The target is a transcription activator effector binding protein from Sphingobacteriaceae, of which the sequence shown may be one domain; the binder is a nanobody. Both chains are numbered sequentially from their first residue.

Target sequence: MKNQIIHSFPVIGITVRTSNADGSAAKDIPELWDRFWSANIAAQIPGVISNDVYSIYTAYDGDYTQPYTTLIGYRVENLDHIPEGLSGLLIEGGSYQQRSVKGNLLKGVVFDAWVDIWNSDIPRAYTSDFEVYGEKAQNPEDAVVDIYLSVKL

Starting nanobody sequence: QVQLVESGGGLVQAGGSLRLSCAASGFRFSILIVYWYRQAPGKEREWVAAIFPNSDVTRYADSVKGRFTISRDNAKNTVYLQMNSLKPEDTAVYYCNVLLALSYLPPYNYWGQGTQVTVSA

The predicted pose of the binder on its target:
Amino acid sequence: MKNQIIHSFPVIGITVRTSNADGSAAKDIPELWDRFWSANIAAQIPGVISNDVYSIYTAYDGDYTQPYTTLIGYRVENLDHIPEGLSGLLIEGGSYQQRSVKGNLLKGVVFDAWVDIWNSDIPRAYTSDFEVYGEKAQNPEDAVVDIYLSVKL
Amino acid sequence: QVQLVESGGGLVQAGGSLRLSCAASGFRFSILIVYWYRQAPGKEREWVAAIFPNSDVTRYADSVKGRFTISRDNAKNTVYLQMNSLKPEDTAVYYCNVLLALSYLPPYNYWGQGTQVTVSA
Repeated sequence: MKNQIIHSFPVIGITVRTSNADGSAAKDIPELWDRFWSANIAAQIPGVISNDVYSIYTAYDGDYTQPYTTLIGYRVENLDHIPEGLSGLLIEGGSYQQRSVKGNLLKGVVFDAWVDIWNSDIPRAYTSDFEVYGEKAQNPEDAVVDIYLSVKL
Repeated sequence: QVQLVESGGGLVQAGGSLRLSCAASGFRFSILIVYWYRQAPGKEREWVAAIFPNSDVTRYADSVKGRFTISRDNAKNTVYLQMNSLKPEDTAVYYCNVLLALSYLPPYNYWGQGTQVTVSA
């Protein structure tokens, strides 16, 4: 695994405030994905510049054991016009550790990757972390998802 | 097969103490977040405490902070809930739970039978 520099970029999507400590994330995050698809959120986002779907973890109260915000959305041109009910976020530029996850999304391959991250000694910055569901993630039974972890230099 | 077995419940007078145990087989507690929940008659199940992997960081519901302590013995693959200064409102069936990514089902579907705690006035 190696660090890379990512420049700041804007995203628009829907959010939920959640936590791993009380188990609410296991309900809140799947429900946020269901809202994302069932409410056709993609059609409501102006200025989308990529078909990649972003799942973003941000606004941590500390680390992964404390509350945080999840955003599901798209990378956009700018944050000038945020539709009612949606949220905008500027992903902070900086150093990120990237890893690719391959497998069946419906069998929890992304969750397994997060378990590995929690049990590692990665120097996480806890600004924003994100998962990218691009062209290689289109078949959920055999998907490649890129995970980006904000890290300290 | 994953199994969770709770034990240590019982009847105790207010102000007393109990220690609950949760033994796991089929997976290792050491790498997962482990939870205690409770459910009083006619009420929804509520979160009580959590213990996180590696650092043994602990978190508690406000209603039990300072009275309950969650702990883990990785060699025995067991998690404990020490309950002190018990109150009648702590009366409930207590369940342990883990987030399991090995199942297509939501992690809340994996619960043991629970252990009854009854606190008399």

Every complex described here was modeled and every binding outcome computed from those models; none was measured.

The first step put serine in place of Leu102, in CDR3 of the nanobody, and the mutation was predicted to stabilize the complex relative to the starting design. Leu102 had made no steady contact with the target, so its large nonpolar side chain was contributing little that the model could show. Ser102 formed a backbone-to-backbone hydrogen bond with the target's Gly108. A small polar residue probably suits this spot better than an unused greasy one. The serine variant became the current lead.

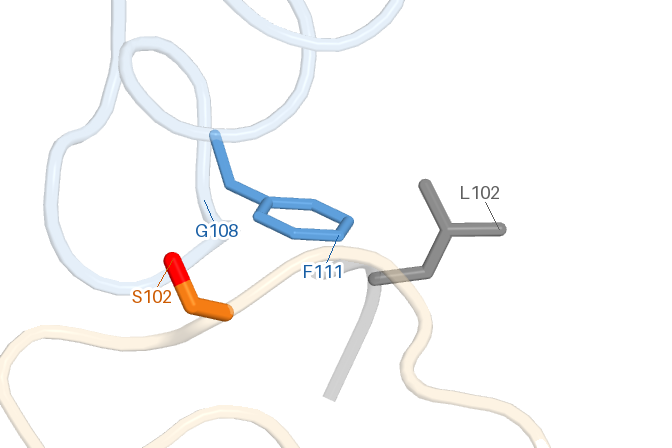
Serine in place of Leu102, with the old side chain in gray, the new one in orange and the target's Gly108 and Phe111 in blue. Only one of the repeated predictions is pictured each time, with dashes for its possible hydrogen bonds; the description keeps to bonds found in a majority of the models.

In the second step, phenylalanine in place of Tyr35 was predicted to destabilize the complex severely, and the lead was kept. Tyr35 lies in CDR1, where its side chain hydrogen-bonded to the backbone of the target's Asn20 and packed against Gly23. Phenylalanine keeps the aromatic ring but has no hydroxyl, so it cannot make that hydrogen bond. The loss of this polar contact is the likeliest reason for the drop, although the variant's model was too uncertain for its own contacts to be read.

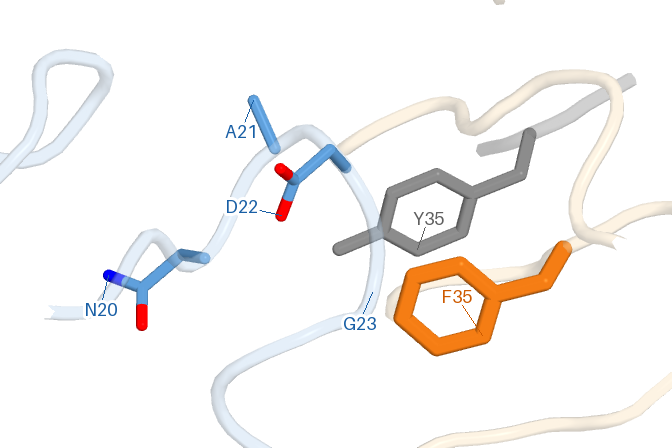
Phenylalanine in place of Tyr35, shown with target residues Asn20, Ala21, Asp22 and Gly23.

Glycine in place of Ser103, the third step, scored below the current lead by a clear but not extreme margin. Ser103, in CDR3, had only grazed the target's Leu106 and Lys107. Gly103 gained a backbone hydrogen bond to the target's Trp33, and packing grew nearby: the binder's Ala101 reached the target's Ala26, and its Tyr104 met Leu105 and Tyr133. Against this, the binder's Asn54 lost its hydrogen bond to the backbone of the target's Ser120, and Ser102 lost the one with Gly108. Those losses may have outweighed the gains, but the contacts alone do not settle it. Ser103 stayed.

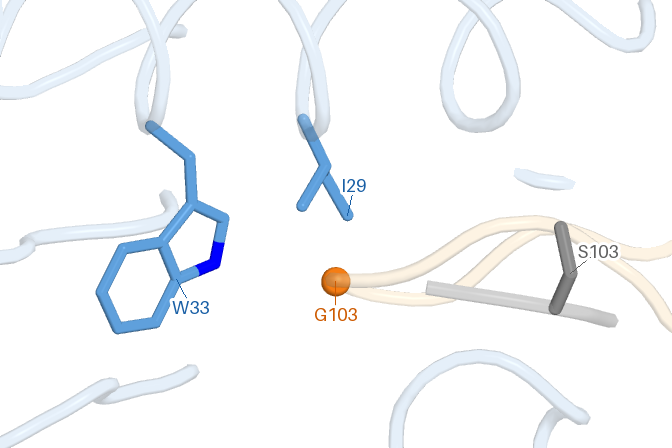
Glycine in place of Ser103, shown with target residues Ile29 and Trp33.

The fourth step returned to the residue changed in the first. Aspartate in place of Ser102 was predicted to destabilize the complex by a wide margin, and serine was retained. In the lead, Ser102 held its backbone-to-backbone hydrogen bond with the target's Gly108. Aspartate is also fairly small and polar, but it brings a negative charge, which is probably unwelcome here. No dependable pose came out of the modeling, so it is unknown whether the bond to Gly108 survived.

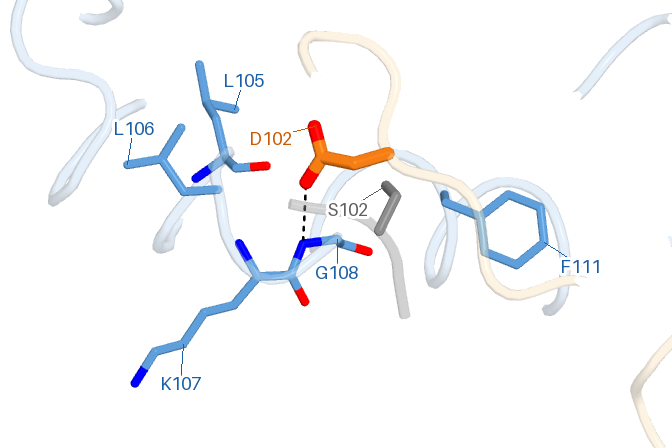
Aspartate in place of Ser102, shown with target residues Leu105, Leu106, Lys107, Gly108 and Phe111.

With histidine in place of Ser102, the fifth step also scored below the current lead, though less drastically than aspartate had. His102 gave up the bond with Gly108 but made a backbone hydrogen bond to the target's Tyr57 and packed on Tyr57 and Trp114. The binder's Leu100, Ala101 and Tyr104 gained packing on the target's Phe111, Ala26 and Leu105 respectively. More contacts did not mean a better prediction. Histidine's bulk may have cost the loop its earlier fit; the lead was unchanged.

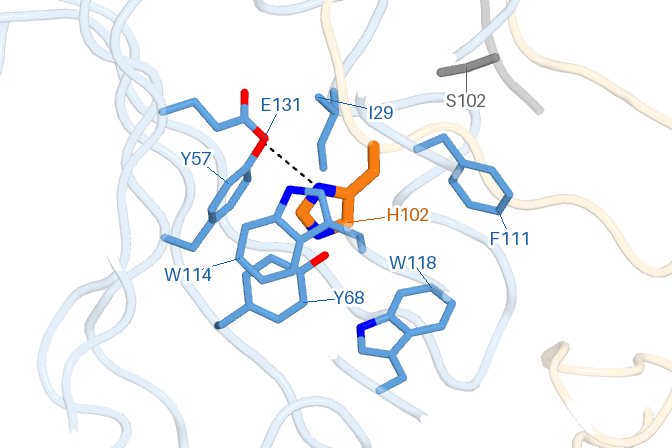
Histidine in place of Ser102, shown with target residues including Tyr57, Phe111, Trp114 and Trp118.

Glycine in place of Ser102, the sixth step, was predicted to be strongly destabilizing. Gly102 merely brushed the target's Gly108 where Ser102 had hydrogen-bonded to it, and the binder's Asn54 lost its hydrogen bond to the backbone of Ser120. Glycine is small, as serine is, but has no side chain and leaves the backbone freer to move, which may explain why the loop no longer held its contact. Serine therefore remained in the lead.

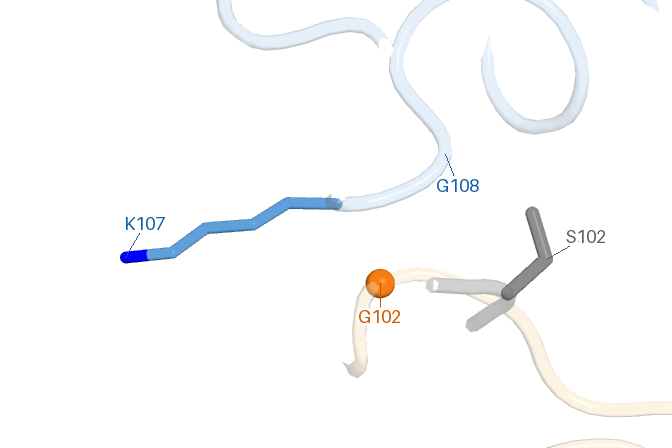
Glycine in place of Ser102, shown with target residues Lys107 and Gly108.

The seventh step, valine in place of Ala50, scored far below the current lead and was not carried forward. Ala50 belongs to CDR2, and its small side chain packed directly on the target's Ala21. Valine is nonpolar too, so a change of polarity cannot be blamed; its greater bulk at a close contact is the more plausible cause. The model of the variant was not reliable enough to show where Val50 would sit.

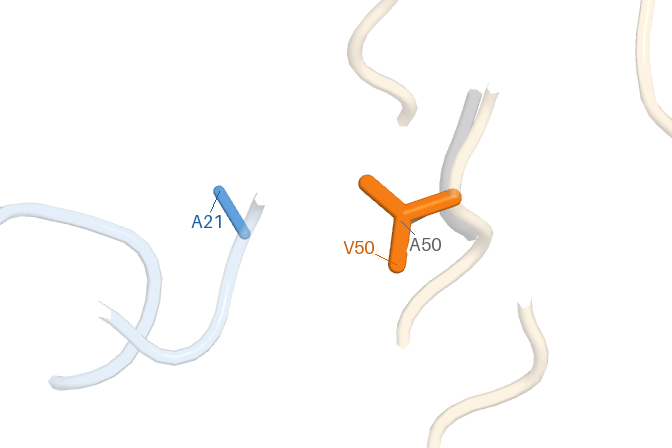
Valine in place of Ala50, shown with the target's Ala21.

Glycine in place of Pro107 followed as the eighth step, and it was predicted to stabilize the complex greatly. Pro107, near the end of CDR3, had made only marginal contact with the target's Ala26 and Pro30, and Gly107 made no steady contact at all. The changes appeared elsewhere in the loop. The binder's Leu99 gave up Ala26 and packed on Trp118, while Tyr104 gained packing on Ala26 and Pro30. The hydrogen bond between Ser102 and Gly108 was lost, so that bond was evidently not indispensable in this new setting. Glycine is more flexible than proline, which may have let the loop settle into better packing. This variant, carrying both Ser102 and Gly107, became the current lead.

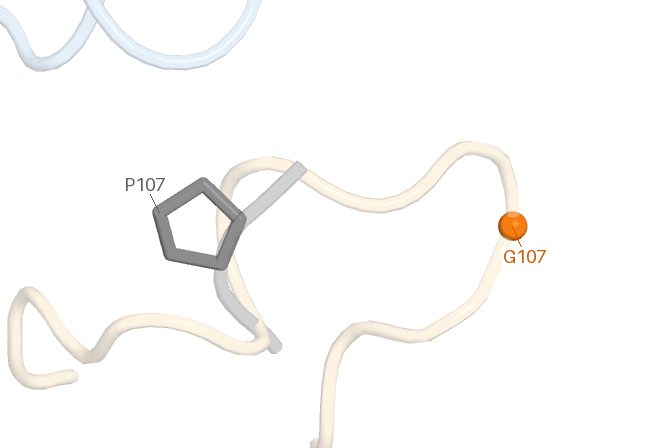
Glycine in place of Pro107, with no target residue close enough to be drawn.

At the ninth step, aspartate in place of Pro53 was predicted to destabilize the complex severely, leaving the lead as it was. Pro53, in CDR2, lay at the edge of contact with the target's Tyr64, Trp118 and Asn119. Asp53 made no steady contact, and the whole binding pose shifted. The binder's Arg59 gained a salt bridge with the target's Asp63, but Ile31 lost its backbone hydrogen bond to Asn119 and its packing there, and Ile33 moved from Trp118 to Asn20. A charged side chain probably fits poorly beside the aromatic Tyr64 and Trp118.

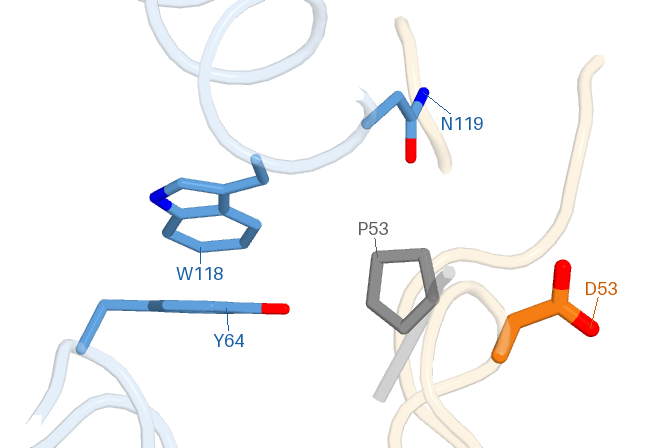
Aspartate in place of Pro53, shown with target residues Tyr64, Trp118 and Asn119.

Isoleucine in place of Ala101, the tenth step, fell far below the current lead. Both side chains packed on the target's Phe111, so the direct contact was kept. What disappeared was around it: the binder's Tyr104 no longer packed on Ala26 or Pro30, and Arg59 no longer packed on Gln66. The larger side chain in the middle of CDR3 probably crowded its surroundings. Ala101 was retained.

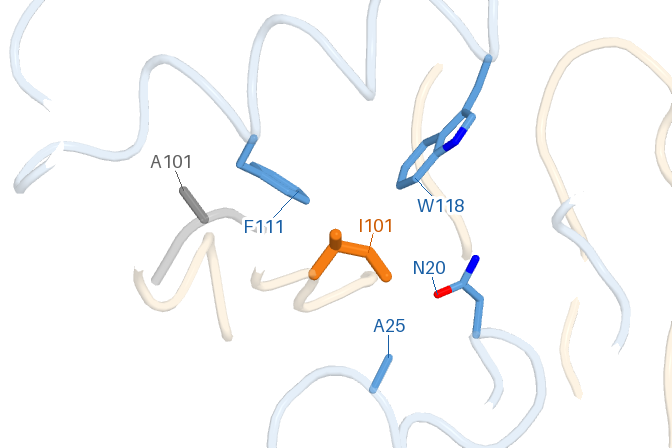
Isoleucine in place of Ala101, shown with target residues Asn20, Ala25, Phe111 and Trp118.

The eleventh step tested valine in place of Ala101, and this mutation too was predicted to be strongly destabilizing. Val101 only skimmed the target's Ala25, Ala26, Pro30 and Phe111, and the pose shifted. The binder's Leu99 exchanged Phe111 for Ala26, Asn54 lost its packing on Asn119, and Arg59 lost Gln66; Ile31 gained packing on Val115. Valine is smaller than isoleucine but still bulkier than alanine, so added size is again the likely problem. The lead did not change.

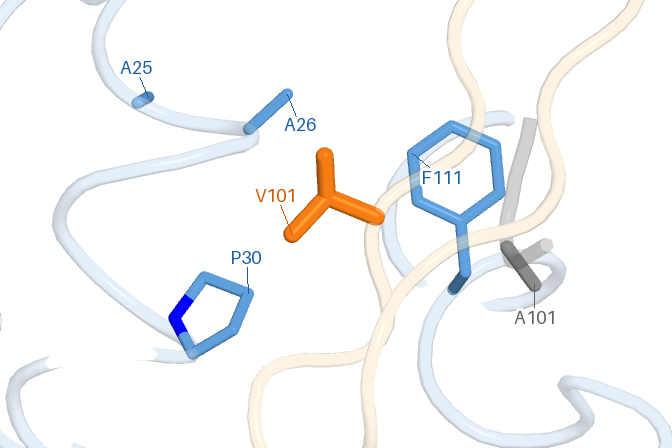
Valine in place of Ala101, shown with target residues Ala25, Ala26, Pro30 and Phe111.

Glycine in place of Phe52, the twelfth step, was predicted to destabilize the complex by a large margin. Phe52, in CDR2, packed on four target residues: Asn20, Ala21, Tyr64 and Thr65. Glycine has no side chain with which to replace that aromatic surface, and the loss of packing probably accounts for the result. The variant's pose could not be modeled with confidence, and Phe52 stayed in the lead.

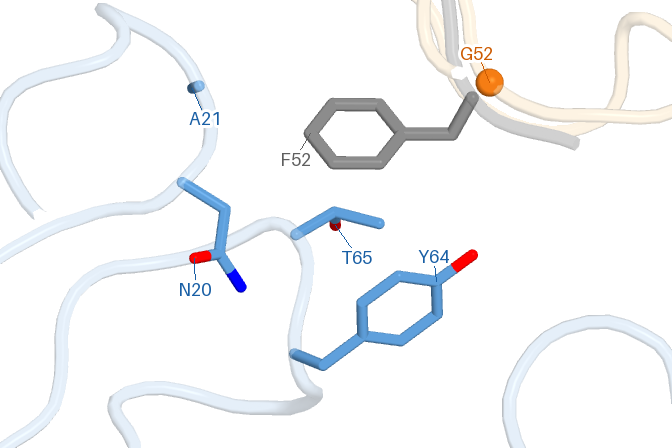
Glycine in place of Phe52, shown with target residues Asn20, Ala21, Tyr64 and Thr65.

In the thirteenth step, glycine in place of Leu99 scored far below the current lead, which was kept. Leu99, in CDR3, packed on the target's Phe111 and Trp118; Gly99 barely met Phe111. The pose moved, and the binder's Asn54 lost both its packing on Asn119 and its hydrogen bond to the backbone of Ser120. New packing by Ile31 on Val115, Ile33 on Asn20 and Leu100 on Phe111 did not make up for this. Removing a nonpolar side chain from between two aromatic residues is a likely cause.

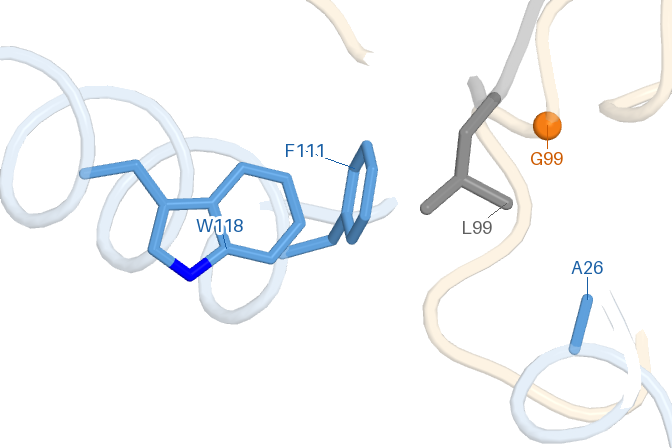
Glycine in place of Leu99, shown with target residues Ala26, Phe111 and Trp118.

Arginine in place of Tyr104 made the fourteenth step and was predicted to destabilize the complex, plainly but less than most of the preceding losses. Tyr104, in CDR3, packed on the target's Ala26, Pro30 and Phe111. Arg104 left all three and packed on Trp33 instead, while the binder's Ile31 gained Val115. A charged, non-aromatic side chain is probably a weaker match for that largely nonpolar patch. Tyr104 was retained.

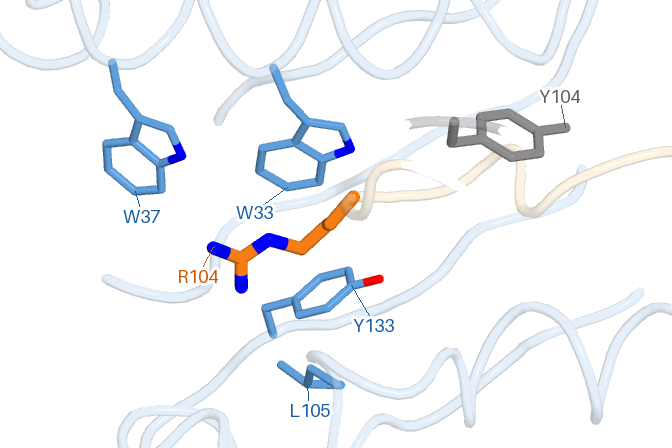
Arginine in place of Tyr104, shown with target residues Trp33, Trp37, Leu105 and Tyr133.

The fifteenth step, histidine in place of Leu99, was predicted to be severely destabilizing, and leucine remained. His99 packed on the target's Gly23 and Ala26 rather than on Phe111 and Trp118, and the pose shifted. The binder's Pro53 took up packing on Trp118, and its Leu105 packed on the target's Leu106, but Tyr35 lost Ala21, Arg59 lost Gln66 and Tyr104 lost Ala26. Histidine is more polar than leucine, which probably made it a poorer partner for the two aromatic residues.

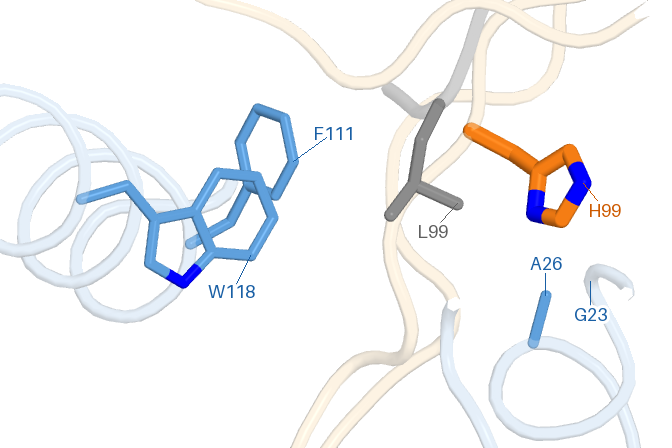
Histidine in place of Leu99, shown with target residues Gly23, Ala26, Phe111 and Trp118.

Asparagine in place of Tyr35, the sixteenth step, scored far below the current lead and was dropped. Tyr35 combined a side-chain hydrogen bond to the backbone of the target's Asn20 with packing on Ala21 and Gly23. Asparagine can still hydrogen-bond, but it is shorter and has no aromatic ring. Phenylalanine had kept the ring without the hydroxyl and had also failed in the predictions, so this position probably needs both. Here too, the modeled pose was too uncertain to interpret.

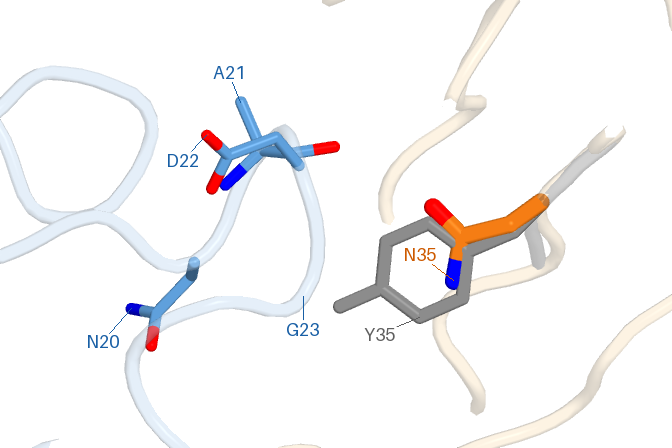
Asparagine in place of Tyr35, shown with target residues Asn20, Ala21, Asp22 and Gly23.

With phenylalanine in place of Leu99, the seventeenth step was again predicted to destabilize the complex greatly. Phe99 kept its packing on the target's Phe111 but traded Trp118 for Ala26. The binder's Tyr104 lost Ala26 and Phe111, whereas Tyr35 gained Asp22 and Pro53 gained Trp118. Phenylalanine is nonpolar like leucine, so its larger, aromatic shape is the probable difficulty, perhaps by displacing Tyr104. The lead kept Leu99.

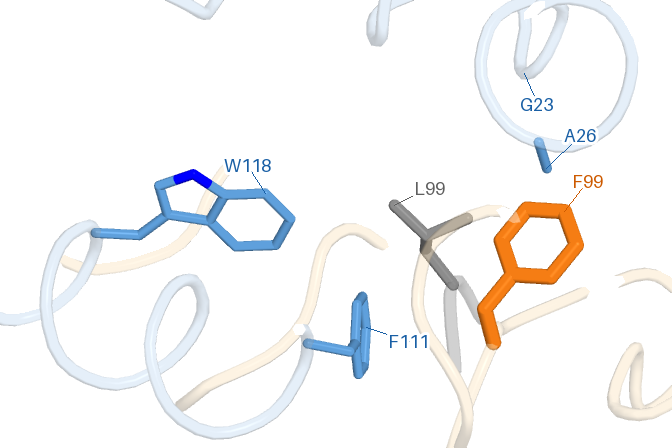
Phenylalanine in place of Leu99, shown with target residues Gly23, Ala26, Phe111 and Trp118.

The eighteenth step placed glutamate in place of Ile33 and was predicted to destabilize the complex severely. Ile33, in CDR1, packed on the target's Trp118. Glutamate sets a negative charge where a nonpolar side chain had met an aromatic one, and that mismatch probably explains the loss. No trustworthy pose was obtained for the variant, and Ile33 was kept.

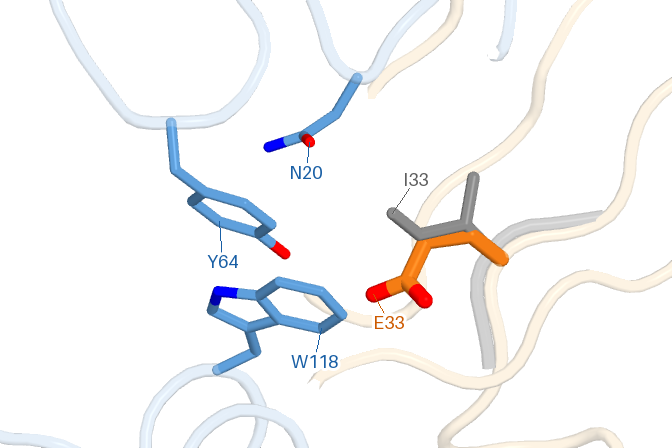
Glutamate in place of Ile33, shown with target residues Asn20, Tyr64 and Trp118.

The overall best design was therefore the lead from the eighth step, with serine in place of Leu102 and glycine in place of Pro107. It scored far above the starting design in the predictions.

Final nanobody sequence: QVQLVESGGGLVQAGGSLRLSCAASGFRFSILIVYWYRQAPGKEREWVAAIFPNSDVTRYADSVKGRFTISRDNAKNTVYLQMNSLKPEDTAVYYCNVLLASSYLPGYNYWGQGTQVTVSA

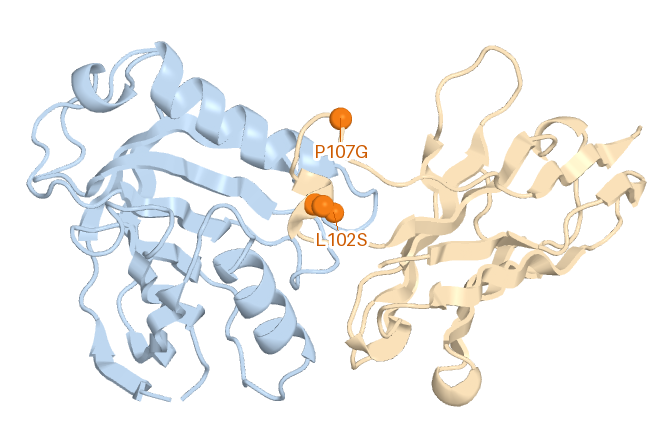
The whole final complex, with the target in pale blue, the binder in pale orange and the side chains that differ from the start as orange spheres.

Taken together, the predictions favor a binder that meets this target with well-fitted nonpolar and aromatic side chains, backed by a few hydrogen bonds. At position 35 they favor tyrosine, whose ring and hydroxyl both appeared to matter beside the target's Asn20, Ala21 and Gly23. Position 52 favored a large aromatic side chain over none, and position 33 a nonpolar one against Trp118 over a negative charge. Position 99 favored leucine: glycine was too small, histidine more polar and phenylalanine larger, and all three fared much worse. At position 104, tyrosine suited the patch of Ala26, Pro30 and Phe111 better than arginine did.

Small size was favored at positions 50 and 101, where alanine outscored every bulkier nonpolar residue tried. Position 102 favored serine over leucine, aspartate, histidine and glycine, though its hydrogen bond to Gly108 was absent from the final model, so the reason remains partly open. Glycine at 107 was favored over proline, apparently through its effect on the rest of CDR3, but glycine at 103 was not, so flexibility helped only in the right place. The predictions also advise against aspartate at position 53. The binder's Tyr37, Trp47 and Arg59 hydrogen-bonded to the target's Asp22, Ala21 and Thr65 in the final model; they were never varied, so keeping them is a cautious choice rather than a tested lesson.